Interviewer: The target is a DUF2195 family protein from Pseudomonadota: MAARKYKFIFVFLVSSCAVANDSGSINISNQLSSCITVTNTAVSEDSEIPVFSFDLKVDKPISECGCKSALGAYTVYTISGDFKSYILGGKVGFIASSHKLLPLSAEKKLINKKKLVIELSCAQPD

The starting nanobody, numbered sequentially like the target, is: QVQLQESGGGLVQPGGSLRLSCAASGFTFRKYDMYWVRQAPEKGLEWVSTIKAGTNTTYYKDSVKGRFTVSRDNAKNTLYLQMNSLKPEDAAQYYCATLIWVFFSERLYRGQGTQVTVSS

Computed backbone of the complex, before any changes:
């Protein structure tokens, strides 16, 4: 209900979920924003494997966003100065609304004190 | 090896009912969320319903809410979908599915599917 109170202000926010992030060090590049919505993002570093969590809402099948696989993909980059460095990626199910937990790195130190970009996209078919 | 086998599809008139079953083996069924998904000709895979592991909380695509009921029997490793008030747009191949993390990726496991046809 709270989201409706700023609908007029939200006119400029039609695509904000595609590029917005909820923390100053993480950018989310949602290339499937007409099919899926990402909210309640967080990073947990409670373990040696840092994890990105979010609520996934599937508004329509990702095939309507041009995906040829039933799976989507996530890709993690760090930004260090002018460099965008690949950390990891994998396939992830964007078939049902759910809470997602995505590993960001094999080791905490690879992303420590760095800006992150998490790209959500179509997966290549197997 | 993960195996899922759907059954219970068939031909039904609009407004009719069908009950789908999915027998699961090769994984600890009670620990995984289960999904019903469907695919009409020349369409992508469409989510229909979810039942969570543990809590058994259920979720439905808006267009089936109130007409479809998902349930599971963990003792029998079986997933069910009760479909009432069927409409022509519900006609599709229905699959039960689960997502399992393997390394840094989820893998989608589904069976061969069972066909639901709705015609007058």
């Amino acid at each position: 209900m709270a989201a409706r109170k700023y609908k007029f202000i939200f006119v400029f926010l039609v695509s904000s979920c595609a590029v917005a992030n909820d923390s100053g060090s993480i950018n989310i590049s949602n290339q499937l924003s007409s099919c899926i919505t990402v909210t309640n993002t967080a990073v947990s570093e409670d373990s040696e494997i840092p994890v990105f969590s979010f609520d996934l809402k599937v508004d329509k099948p990702i095939s309507e966003c041009g995906c040829k696989s039933a799976l989507g993909a996530y890709t993690v980059y760090t930004i260090s100065g002018d460099f965008k460095s690949y950390i990891l990626g994998g396939k992830v199910g964007f078939i049902a609304s759910s809470h997602k937990l995505l590993p960001l790195s094999a080791e905490k130190k690879l992303i420590n004190k760095k800006k992150l970009v998490i790209e959500l996209s179509c997966a290549q078919p197997d | 090896q993960v195996q899922l086998q759907e059954s219970g599809g068939g031909l039904v008139q609009p407004g009719g009912s069908l009950r789908l079953s999915c027998a699961a083996s090769g994984f600890t069924f009670r620990k995984y969320d289960m999904y019903w998904v469907r695919q009409a000709p020349e369409k992508g895979l469409e989510w229909v319903s979810t039942i969570k592991a543990g809590t058994n909380t259920t979720y439905y695509k808006d267009s089936v809410k109130g007409r479809f009921t998902v349930s599971r029997d963990n003792a029998k490793n079986t997933l069910y979908l009760q479909m009432n008030s069927l409409k022509p747009e519900d006609a599709a191949q229905y699959y039960c599915a689960t997502l399992i993390w393997v390394f840094f990726s989820e893998r989608l496991y589904r069976g061969q599917g069972t066909q639901v046809t709705v015609s007058s």

Designer: All structures and effects here are computed predictions, not measurements, and real binding may differ.

Interviewer: In the binder's CDR3, L99 rests against target G93 and I95, and W101 against target L102 and P103. Do L99->E and W101->F improve binding?

Designer: No, predicted binding is far worse, and the variant has no reliable placement on the target. A charge beside nonpolar I95 may be costly, but the two effects are not separated here.

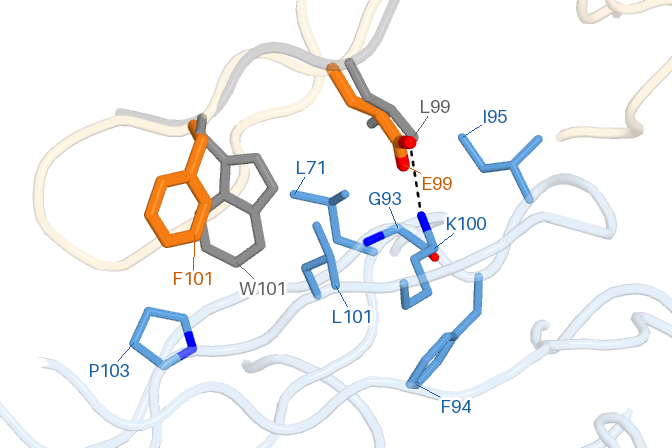
L99->E and W101->F are shown near target G93, I95 and P103, with old side chains gray, new ones orange and target residues blue. Dashes in these pictures mark polar contacts in a single prediction; the description keeps to bonds found in a majority of the models.

Interviewer: Binder E106 pairs backbones with target K91, touches V92, hydrogen-bonds to the G93 backbone and forms a salt bridge with K100. Would the E106->D variant bind less well than the start?

Designer: Yes, far less well by prediction, with no dependable bound arrangement. Aspartate keeps the charge but is one carbon shorter, so it probably cannot reach both G93 and K100.

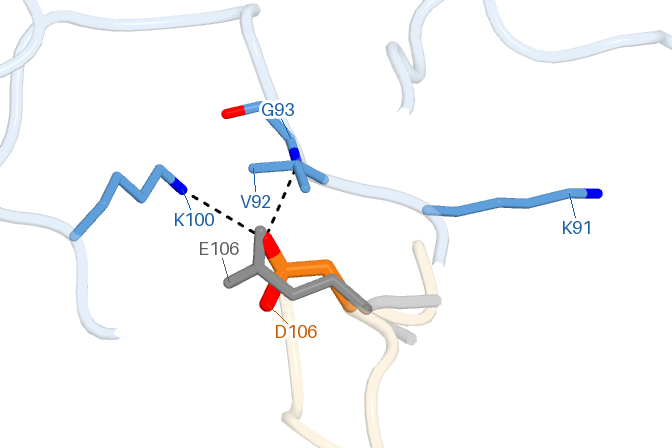
E106->D is shown with target K91, V92, G93 and K100.

Interviewer: Binder T50, in CDR2, only grazes target A96. Does binding survive T50->I together with E106->I at the salt bridge?

Designer: No, it is predicted to weaken sharply, and the new contacts are uncertain. Isoleucine cannot make glutamate's polar side-chain bonds, a likely cause, though T50->I may contribute.

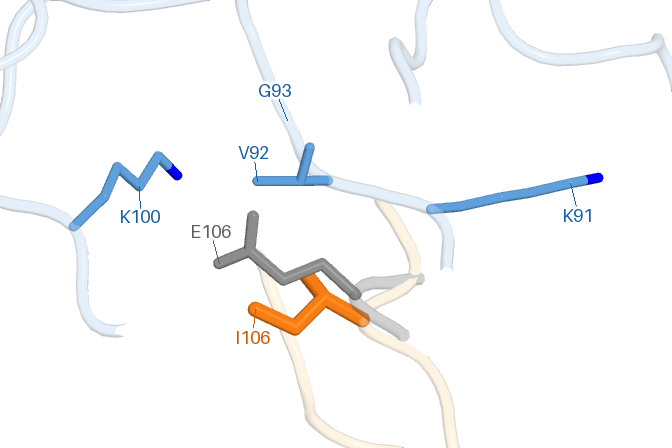
E106->I is overlaid on the earlier design's pose beside target K91, G93 and K100.

Interviewer: Binder K31 in CDR1 and F103 in CDR3 have no lasting target contact. What is the net effect of K31->R with F103->G?

Designer: A large predicted gain, making this the best design so far. Neither new residue holds the target, but binder W101 now touches target Y74, and binder F104 gains a backbone hydrogen bond to it. Glycine's flexibility may let the loop settle closer, although neither replacement can be credited alone.

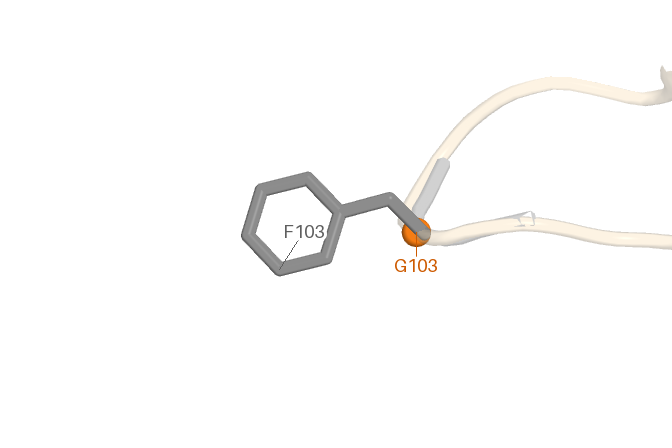
F103->G is shown with no target residue near enough to draw.

Interviewer: Besides that bond, binder F104 lies against target L88, P103 and A106. Might adding F104->W, with E106->S at the salt bridge, give poorer binding?

Designer: Yes, much poorer binding is expected, and no trustworthy complex emerges. Tryptophan may crowd the nonpolar patch, while serine is short and has no charge to offer target K100.

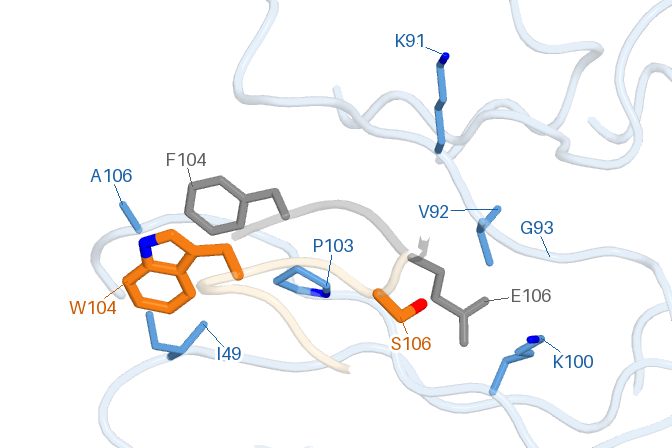
F104->W and E106->S are overlaid on the earlier pose near target K91, K100, P103 and A106.

Interviewer: Binder F29, in CDR1, makes no consistent contact with the target. Does F29->I make the nanobody bind better?

Designer: Yes, predicted binding goes up. I29 has no steady contact either, so the contacts do not explain the gain. The best design so far now carries F29->I, K31->R and F103->G.

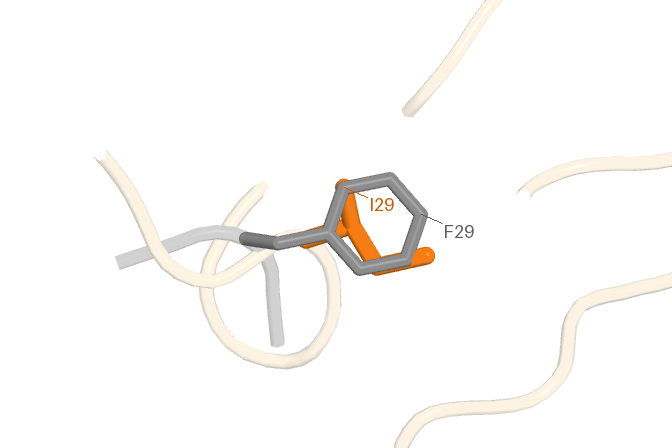
F29->I is shown with no target residue within drawing range.

Interviewer: Binder S105 touches target K91 and hydrogen-bonds to its backbone. Would S105->D, with T50->I at the edge of target A96, bind less well than the best design so far?

Designer: Yes, far less well in the prediction, which cannot place it with confidence. Aspartate near lysine sounds attractive, but serine's bond is to the backbone, and aspartate lacks its hydroxyl donor. That may be the cost, though T50->I is not ruled out.

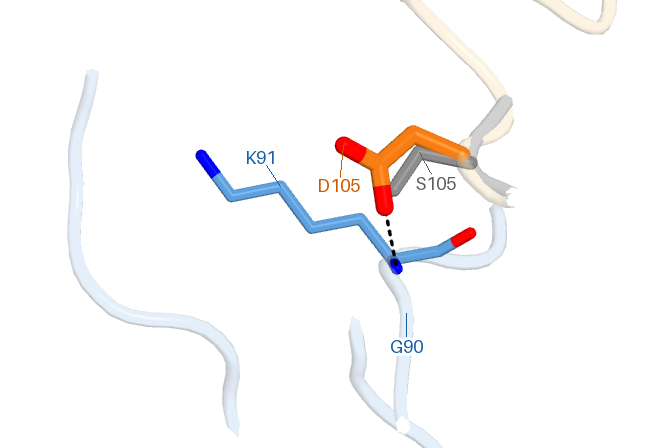
S105->D is shown beside target G90 and K91.

Interviewer: Binder W101 touches target Y74, L102 and P103, while binder R31 has no regular partner. Does binding survive R31->K and W101->P intact?

Designer: No, modelled binding weakens greatly. P101 keeps no stable contact, and a new one between binder S105 and target G90 does not compensate. Losing the broad ring is the likely cause, and proline may also constrain the loop; the reversal at 31 is not isolated.

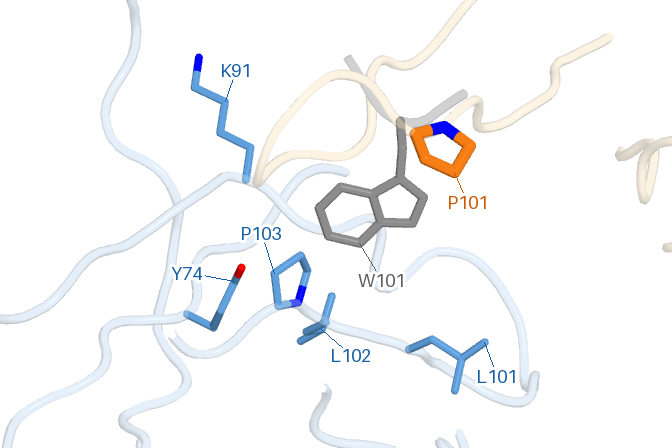
W101->P is shown with target Y74, L102 and P103.

Interviewer: What is the net effect of E106->S alone, replacing the binder side chain that links target G93 and K100?

Designer: A large predicted loss, with no convincing bound position. Serine presumably lacks both the reach and the charge. Since it is this damaging alone, its earlier pairing tells us little about F104->W.

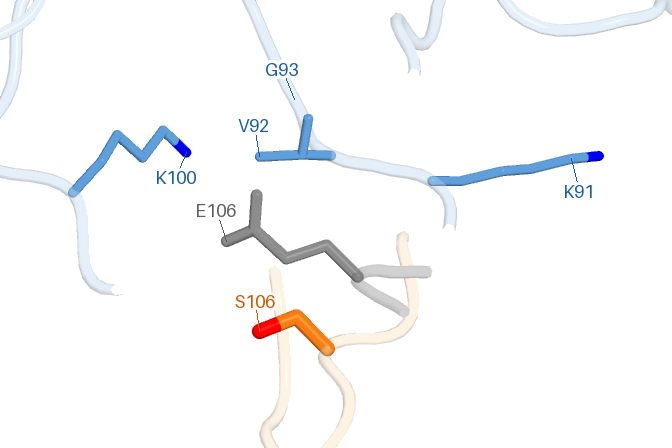
E106->S is overlaid on the earlier pose with target K91, V92, G93 and K100.

Interviewer: Binder F104 meets target Y74, L88, P103 and A106, and its neighbor S105 meets target K91. Might F104->I with S105->D bind more poorly?

Designer: Yes, far poorer binding is expected, and the interface is too uncertain to read. Isoleucine may cover the patch less well than a flat ring, and aspartate may lose serine's hydrogen bond. Either could account for it.

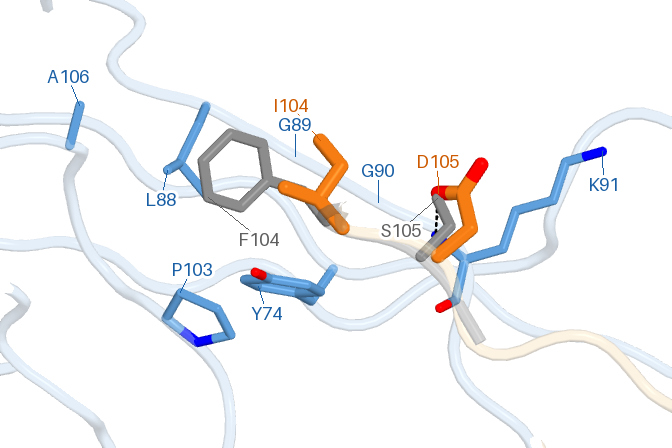
F104->I and S105->D are shown near target Y74, L88, K91, P103 and A106.

Interviewer: Further along CDR3, binder L108 sits against target L71 and I95. Does L108->V improve binding?

Designer: No, computed binding is much worse. V108 keeps L71 but loses I95. Valine is also nonpolar, but it seems too short to span both target residues.

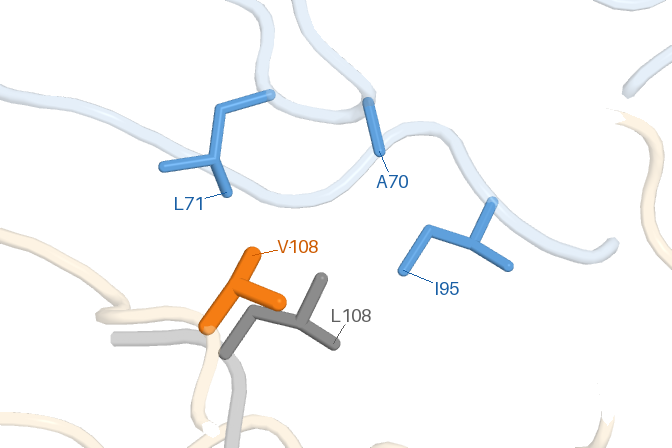
L108->V is shown with target A70, L71 and I95.

Interviewer: Binder K52, in CDR2, has no persistent contact, whereas W101 covers target Y74, L102 and P103. Would a variant with K52->G and W101->G bind less well?

Designer: Yes, it is predicted to bind far less well. Neither glycine engages the target steadily. Removing the ring probably leaves that surface uncovered, as proline does, though K52->G could add to the loss.

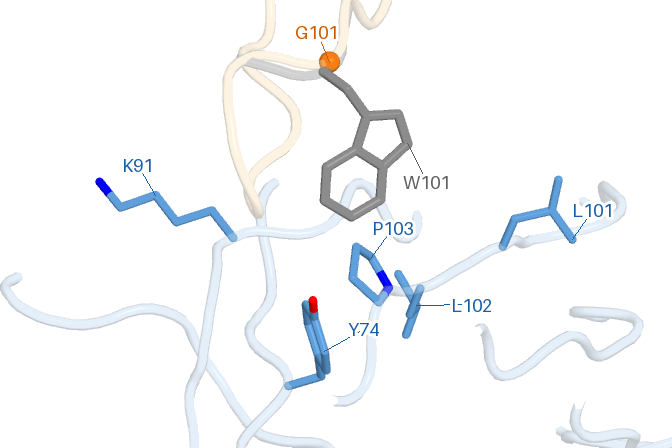
W101->G is shown near target Y74, L102 and P103.

Interviewer: Does binding survive W101->F alone, which keeps an aromatic ring facing those three target residues?

Designer: No, predicted binding weakens, though less severely than in the proline and glycine variants. F101 retains target L102 and P103 but loses Y74, suggesting that tryptophan's larger ring is needed to cover all three. It also hints that L99->E adds to the large loss in the first variant, although that has a different background.

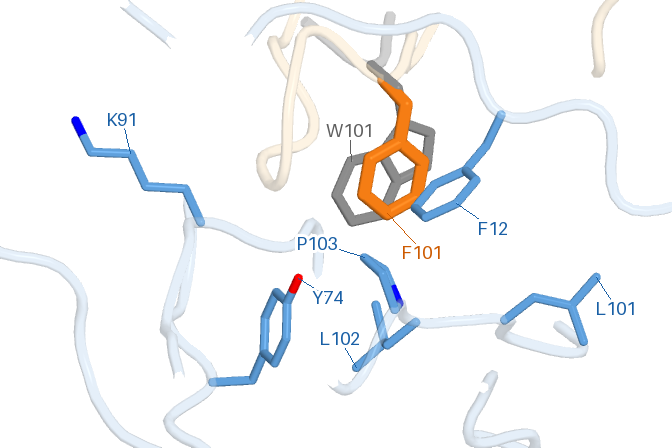
W101->F is shown with target Y74, K91, L102 and P103.

Interviewer: Binder T50 skims target A96, and binder E106 bonds to target K91, G93 and K100. What is the net effect of T50->K with E106->D?

Designer: A large net loss in predicted binding, without a credible docked arrangement. E106->D alone is very damaging in the starting design, so its short reach is a plausible cause. The lysine's own effect is unknown.

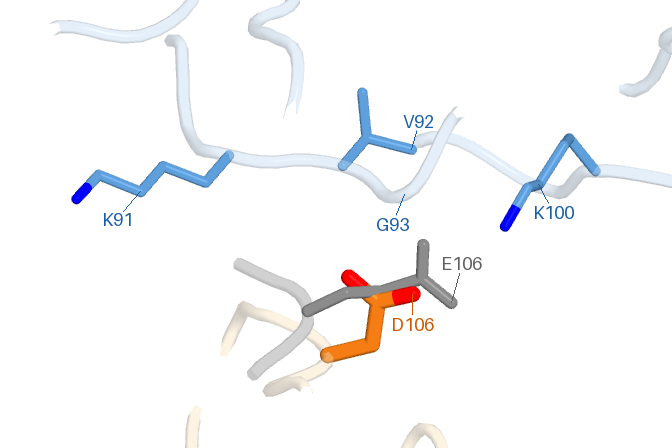
E106->D is overlaid on the earlier pose beside target K91, V92, G93 and K100.

Interviewer: Might E106->S with L108->M bind more poorly, changing both the salt bridge to target K100 and the contact with target L71 and I95?

Designer: Yes, much poorer binding is expected, and no contacts can be assigned reliably. E106->S is enough to cause a large loss, so whether methionine suits position 108 stays open.

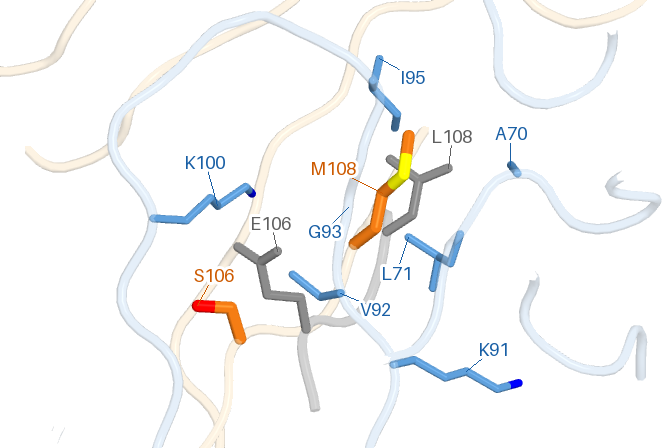
E106->S and L108->M are overlaid on the earlier pose near target L71, G93, I95 and K100.

Interviewer: Which design comes out best overall?

Designer: The one carrying F29->I, K31->R and F103->G, with a confidently modelled interface and far better predicted binding than the start: QVQLQESGGGLVQPGGSLRLSCAASGFTIRRYDMYWVRQAPEKGLEWVSTIKAGTNTTYYKDSVKGRFTVSRDNAKNTLYLQMNSLKPEDAAQYYCATLIWVGFSERLYRGQGTQVTVSS

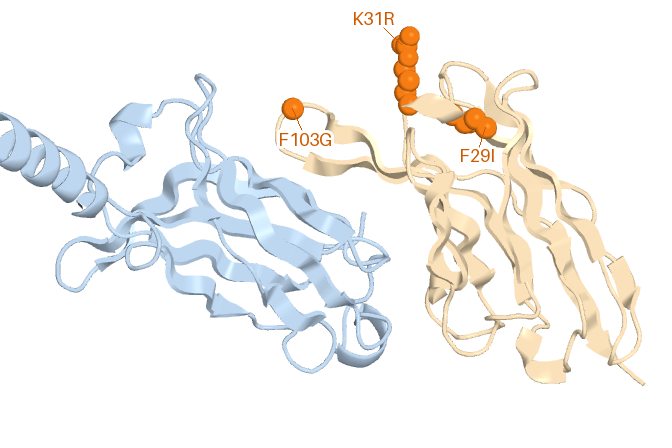
The final complex is shown with the target pale blue, the binder pale orange and side chains that differ from the start as orange spheres.

Interviewer: What does this target want from a binder?

Designer: The predictions favor a CDR3 that pairs with the target strand at K91 and covers the nonpolar surfaces nearby. On the binder, that means glutamate at 106 for charge and reach, tryptophan at 101 to span target Y74, L102 and P103, and leucine at 108 to bridge target L71 and I95. Smaller side chains at these positions fare worse, even chemically similar ones.

They also favor keeping binder L99 nonpolar, F104 aromatic and S105 able to donate a hydrogen bond, though that evidence comes only from paired replacements. Binder Y35 and W47 touch target A96, with W47 also on I95, but neither is varied. The predicted gains come from positions without steady target contact, so the favored approach is to preserve the contacting side chains and adjust the residues around them.